Mutations in an antibody Fv against Csm2

The target is Csm2 from Negativicutes, a small subunit of type III-A CRISPR complexes. The site consists of a polar loop that follows a helix, together with a neighbouring helix end bearing two tyrosines. All structures and binding effects described here are computed, not measured.

Target: MSTNLVDKAQSVIPSLMQDNRGDIKLKANQIRKFLSAVTTLTNKVNRYKMKHPHEKTLPDDLAAQVQYLRVKMAYQAGRDKAVKDFVEKAQLDAVICGIKNSIETYEKFARYMEALVAYHKYYGGKD

Starting antibody: VH: QVQLQESGPGLVKPSQTLSLTCSFSGFSLDSGSGGSGWIRQPSGKGLEWLAYIFGDGSTEYNPSLKSRLTISKDTSKNQVSLKITSVTAADTAVYFCARQGKLFSLYWGQGTLVTVSS VL: DIQMTQSTSSLSASVGDRVTITCRASQRIDRRLAWYQQKPGKAVKLLIYYGRPLESGVPSRFSGSGSGTDYTLTISSLQQEDFATYFCQQRESDVLTFGQGTKLEIK

Predicted complex (target, then binder):
Amino acid sequence: MSTNLVDKAQSVIPSLMQDNRGDIKLKANQIRKFLSAVTTLTNKVNRYKMKHPHEKTLPDDLAAQVQYLRVKMAYQAGRDKAVKDFVEKAQLDAVICGIKNSIETYEKFARYMEALVAYHKYYGGKD
Amino acid sequence: QVQLQESGPGLVKPSQTLSLTCSFSGFSLDSGSGGSGWIRQPSGKGLEWLAYIFGDGSTEYNPSLKSRLTISKDTSKNQVSLKITSVTAADTAVYFCARQGKLFSLYWGQGTLVTVSS
Amino acid sequence: DIQMTQSTSSLSASVGDRVTITCRASQRIDRRLAWYQQKPGKAVKLLIYYGRPLESGVPSRFSGSGSGTDYTLTISSLQQEDFATYFCQQRESDVLTFGQGTKLEIK
């Protein structure tokens, strides 16, 4: 049985890399960049679902776009230690890899990203 | 999992330098953010923060004691050290090693008593 | 420096009681505060970080609340092992400061 991703998001954020003052080093604009990319894909998934209401799997082109999020995250992680720390502790590569073509698993991932952003703000994450 | 172990002299004579070492296990001093440092508690008195050293090597000292304090780290030994110069009886205390925990919090060692006495 | 005040230095209670310990900062610290339990001869134990969330392994009978300058630690049903000294700590400023502690004793 898979771990509750909302509970995982709550536990991940307070464990993130901190600056010398103890504030979370990851900035709000850095995490929102990932959420913005996810939101764009979620809109595409929702449009697909409206056209194919009984379909449980993503078409190949959407599944490929979902997997490309891993590339975008790796690029940002290579440029910034706080982003690298976040991607690793949130296990984003593995979570996205496990979506494959499942619409249900994609939607769980999308809610996980929303929860991560929400808890980042809740725990005092800076702009 | 993460453990902090203080090591100190037990007894130090007035005017000498007090040296303390904290050894970490289950955590690497050169990984991630956050600080490690020292807090003391004289018998029956409140807690007093002394110093931190951070992953990037920067330091913070209690301003009231700064002129007598030096904190350093040895990442190869996974240790943090504190020196307090020109000690007096007022420096008699239990000395705790600490490191940054979750947001704005600390994880503590068990403490080591240092007595300053002739 | 930010002064942390715990107005009660000692508090007597019985097993099963609900206990509230307060901590007030001399200026806003906006939840940049932790609560600790101290027993003689033992390492100081983190209970609450960021004013409210429980540290891993801390029993759910402990809870934190407050904002701005005023914070509380509550033990909902006191256990024998909870008799200890409790203190708060702030990290808003460069100088870490601690409350003087509240000793919780058996009535």

Numbering is sequential along each chain, and antibody residues are marked heavy or light. Initially, heavy Q100 and G101 hydrogen-bond to target Q18, while heavy L103 lies against target P14, Q18, I24 and Y123. Light R32 and D94 form salt bridges with target D23 and R21, respectively. Each variant is built on and compared with the baseline, the best design so far.

The heavy S33->R, light S93->Q mutant is predicted to bind less avidly than the baseline. Heavy S33 touches target M17 and hydrogen-bonds to the Q18 backbone, whereas light S93 only grazes target R21. Arginine may be too long to replace the heavy-chain serine, but the variant cannot be placed reliably, and neither mutation is isolated.

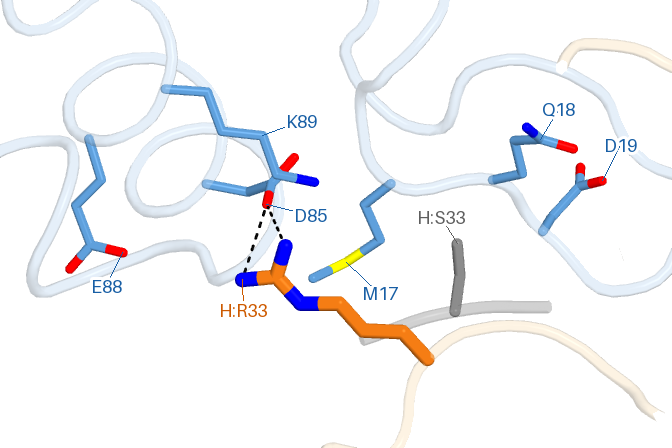
Heavy S33->R near target M17, Q18 and K89, with the old side chain gray, the new one orange and target residues blue. In every panel, a dashed line is a polar contact in that particular model; the text counts only contacts that most of the models share.

Light R52->I with light P53->Y likely makes the antibody a looser binder, by prediction. In the baseline, light R52 brushes target Y122 and light P53 rests on target Y123. No dependable binding geometry emerges, so crowding beside these tyrosines is only a possible cause. The baseline stands.

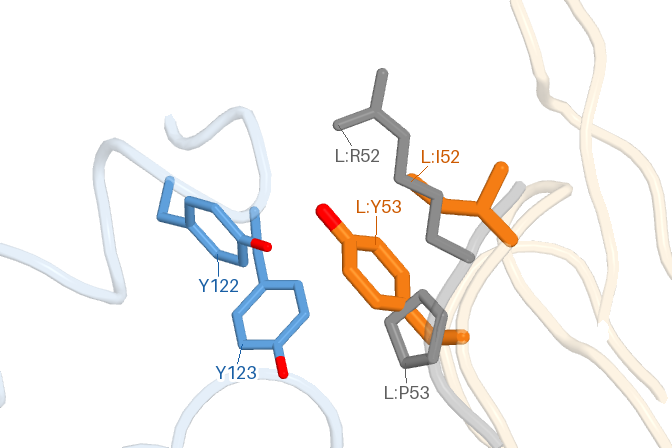
Light R52->I and P53->Y beside target Y122 and Y123.

For light Y50->F with light R91->Y, the computed interface is far worse than the baseline's. Phenylalanine keeps the ring that meets target Y123, but the second mutation removes an arginine that hydrogen-bonds to the target N20 backbone. That loss may outweigh any relief of repulsion from nearby target R21, although the new contacts are uncertain.

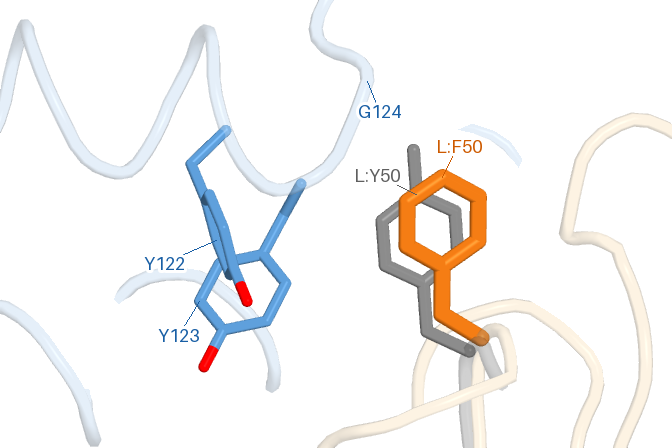
Light Y50->F, overlaid on the earlier pose, with target Y122, Y123 and G124.

The heavy F54->L, light R91->P mutant is expected to bind far less avidly than the baseline, and it finds no convincing position on the target. Both original residues contact target N20. Proline cannot donate the arginine's hydrogen bond and may distort light CDR3, though its effect cannot be separated from the leucine's.

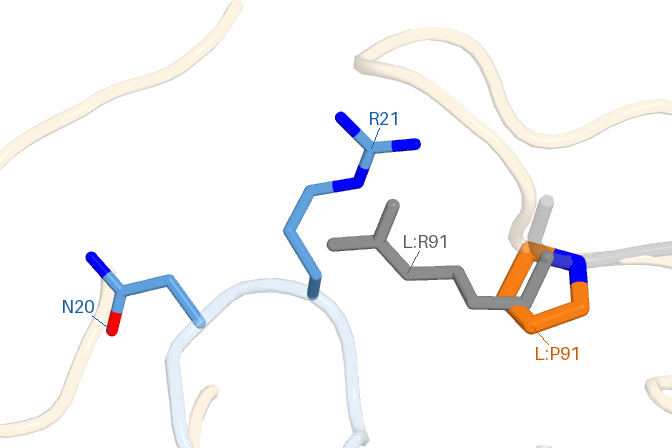
Light R91->P, overlaid on the earlier pose, with target N20 and R21.

Heavy K102->G with light R91->Y likely gives a much looser binder, whose modelled placement is unreliable. Heavy K102 makes only marginal contact with target P14 and Q18. Glycine could make its loop more mobile, but the recurring loss of light R91 is the simpler explanation. The starting design remains the baseline.

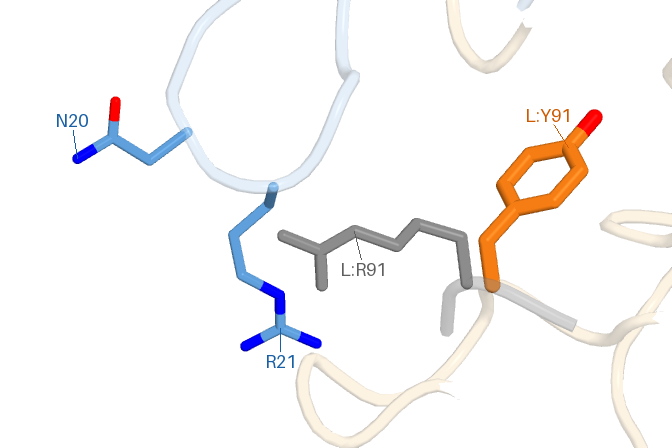
Light R91->Y, overlaid on the earlier pose, with target N20 and R21.

For heavy F104->G with light E92->Y, the predicted interface is better than the baseline's. Heavy F104 lies against target G22 and D23; the glycine instead hydrogen-bonds to target Q18 through its backbone. Light Y92 loses the glutamate's backbone bond to target R21 and hardly reaches that residue. Elsewhere, heavy E60 gains a salt bridge with target R21, and heavy S58 loses its bond to target N20. Removing the ring may let heavy CDR3 settle closer, though either mutation could be responsible. Both are carried forward.

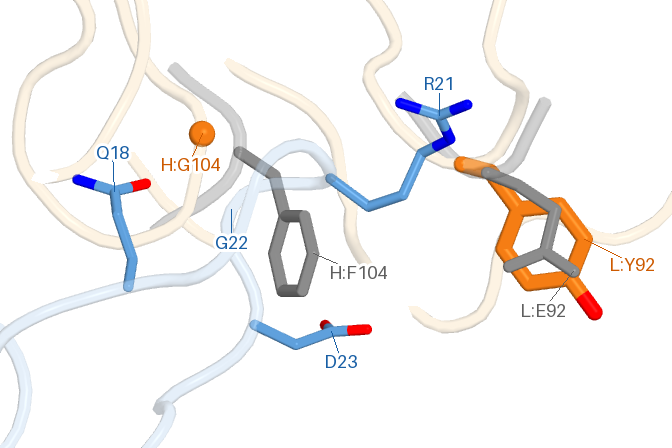
Heavy F104->G and light E92->Y with target Q18, R21, G22 and D23.

The heavy F54->Y, heavy G104->E mutant is predicted to bind far less avidly than the new baseline. Tyrosine adds a hydroxyl to the ring touching target N20, and glutamate replaces the glycine bonded to target Q18. Bulk and negative charge near target D23 may be unfavorable, but there is no trustworthy structure to confirm this.

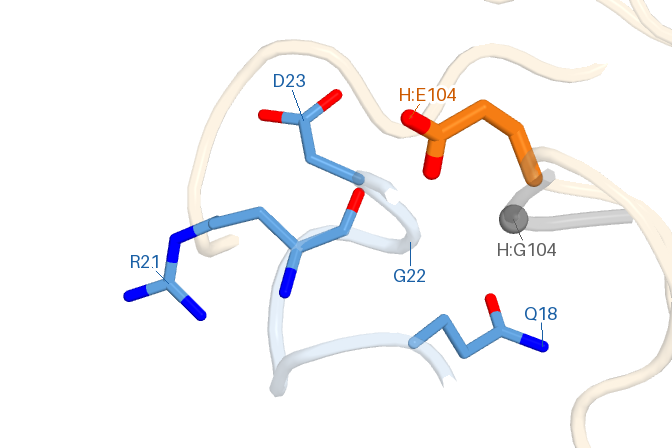
Heavy G104->E, overlaid on the earlier pose, with target Q18, R21, G22 and D23.

Heavy Q100->R with heavy G104->P is expected to make a looser binder. Both positions lose their hydrogen bonds to target Q18: the arginine turns to the backbone of target D19 and N20, and the proline, lacking an amide hydrogen, makes no lasting contact. The antibody shifts, gaining contacts along the target loop but losing the heavy E60 salt bridge and the packing of light Y49 and Y50. The new contacts apparently do not compensate.

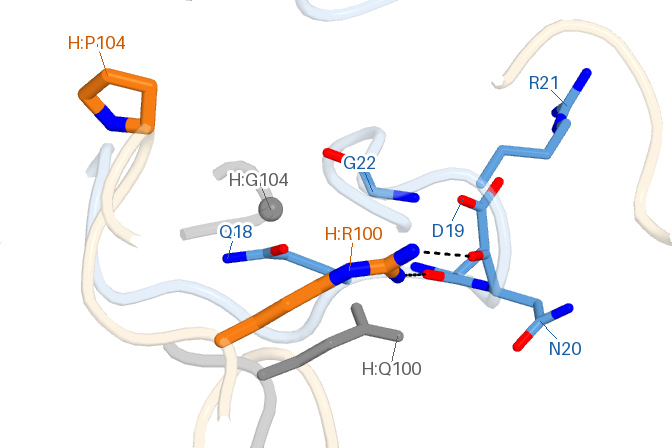
Heavy Q100->R and G104->P along target Q18 to G22.

For heavy K102->E with light R91->Y, the modelled interface is far worse than the baseline's, with no well-defined arrangement. In this baseline, heavy K102 leans on target P14, while light R91 bonds to the target N20 backbone and lies against target R21. The charge reversal may contribute, but light R91->Y fares badly with each partner mutation, which points to the arginine's importance.

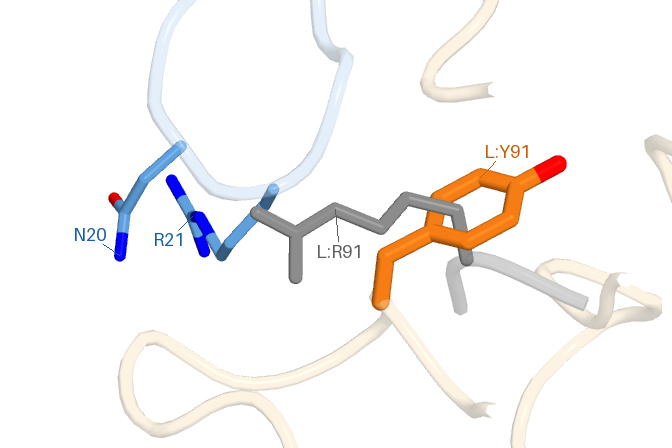
Light R91->Y beside target N20 and R21.

The heavy S33->G, heavy L103->I mutant is computed to bind less avidly than the baseline. Glycine gives up the serine's hydrogen bond to the target Q18 backbone. Isoleucine preserves the packing against target P14, I24 and Y123 and adds a backbone bond to P14. The missing hydroxyl therefore seems the likelier cause, although a cost from isoleucine's different branching is not excluded.

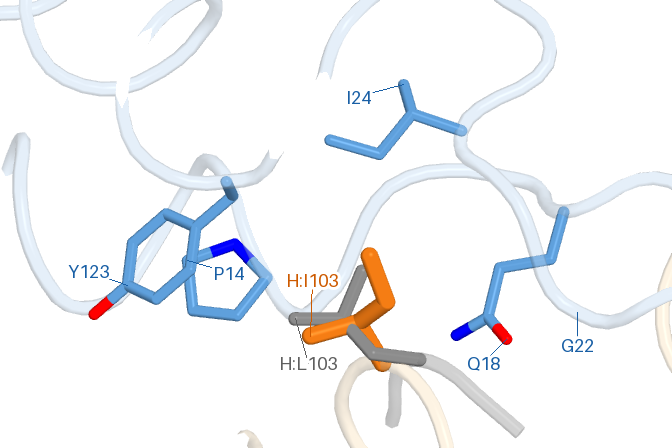
Heavy L103->I among target P14, Q18, I24 and Y123.

Heavy F54->Q with light Y50->T is predicted to make a much looser binder. Glutamine trades packing on target N20 for a hydrogen bond, while threonine fails to maintain the tyrosine's contact with target Y123. As the antibody shifts, light P53 also leaves that tyrosine, and a salt bridge from heavy D56 to target K25 replaces the one from heavy E60 to target R21. New polar contacts seem a poor exchange for the aromatic packing, and the baseline is unchanged.

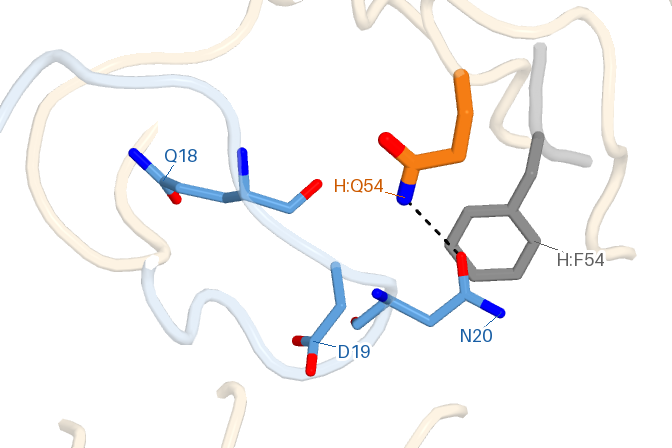
Heavy F54->Q with target Q18, D19 and N20.

For heavy F54->L with heavy E60->Q, the computed interface is better than the baseline's. Leucine touches target D19 as well as N20. Glutamine gives up the salt bridge with target R21 to lie against target N20 and bond to its backbone. Heavy L103 and G104 gain backbone bonds to target P14 and G22, and heavy D56 pairs with target K25, while heavy Q100 and light R91 lose hydrogen bonds. A closer fit around target N20 may explain the gain. The result also suggests that light R91->P was the main liability when paired with this leucine. Both mutations are kept.

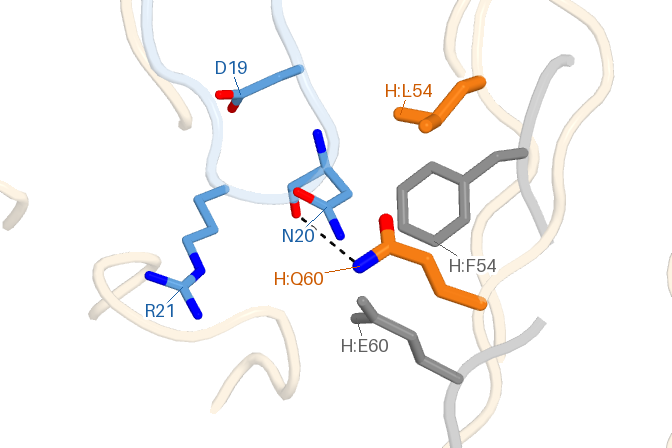
Heavy F54->L and E60->Q with target D19, N20 and R21.

The heavy L103->Y, light S93->Q mutant is expected to bind far less avidly than this baseline. Heavy L103 nestles among target P14, I24 and Y123, where a tyrosine may be too large. However, the variant's contacts cannot be resolved, and light S93->Q, at the edge of target R21, also appears in an earlier unfavorable pair, so it may share the blame.

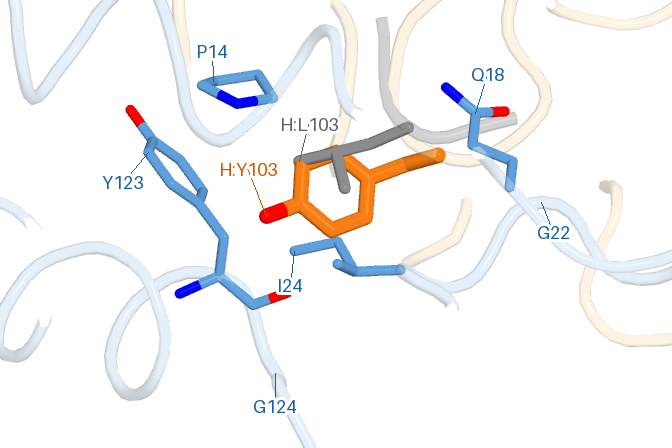
Heavy L103->Y, overlaid on the earlier pose, with target P14, I24 and Y123.

Heavy S33->N with light P53->G is predicted to make a tighter binder. In the baseline, heavy S33 bonds to target K89 and the target S15 backbone. Asparagine instead bonds to the backbone of target S15, L16 and Q18 and rests on M17 and Q18, plausibly because its amide both donates and accepts hydrogen bonds. Light position 53 only skims target Y123 before and after, but light Y49 and Y50 gain packing on target Y123 and G124. Heavy Q100 regains its bond to target Q18, while the heavy D56 salt bridge and heavy L103 backbone bond disappear. Both mutations are retained, with their separate contributions unknown.

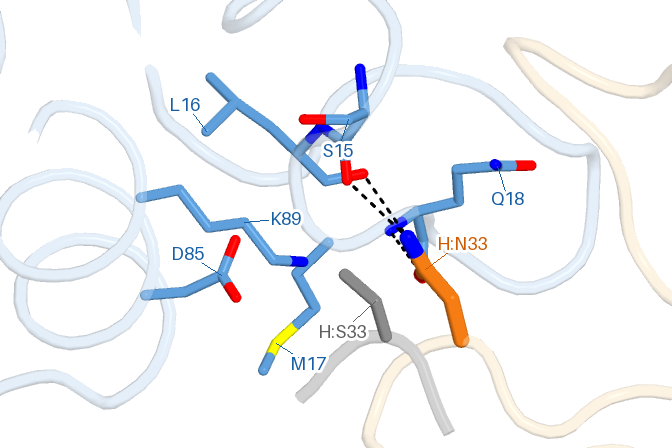
Heavy S33->N with target S15, L16, M17, Q18 and K89.

The best design overall carries heavy S33->N, F54->L, E60->Q and F104->G with light P53->G and E92->Y. Its interface is confidently modelled and is predicted to be far better than the starting one.

Final antibody: VH: QVQLQESGPGLVKPSQTLSLTCSFSGFSLDSGNGGSGWIRQPSGKGLEWLAYILGDGSTQYNPSLKSRLTISKDTSKNQVSLKITSVTAADTAVYFCARQGKLGSLYWGQGTLVTVSS VL: DIQMTQSTSSLSASVGDRVTITCRASQRIDRRLAWYQQKPGKAVKLLIYYGRGLESGVPSRFSGSGSGTDYTLTISSLQQEDFATYFCQQRYSDVLTFGQGTKLEIK

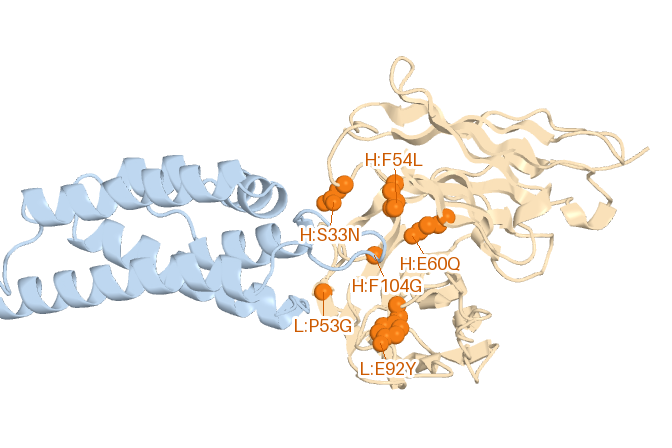
The final complex, with the target pale blue, the antibody pale orange and side chains that differ from the start as orange spheres.

The predictions favor a binder that meets the target loop with neutral hydrogen-bonding groups and modest bulk. Target Q18 is central, held by the amides of heavy N33 and Q100 and the backbones of heavy G101 and G104. Target N20 suits leucine at heavy 54, glutamine at heavy 60 and arginine at light 91. Light R32 and D94 supply opposite charges for target D23 and R21. The nonpolar patch of target P14, I24 and Y123 favors leucine at heavy 103, flanked by the rings of light Y49 and Y50.

Because the mutations come in pairs, the cautions are inferences. The predictions argue most consistently against replacing light R91, despite its proximity to target R21. They also disfavor arginine or glycine at heavy 33, arginine at heavy 100, tyrosine at heavy 103, glutamate or proline at heavy 104, and loss of the ring at light 50. Extra polar contacts do not appear to help when the antibody gives up packing on target Y123 by shifting its position.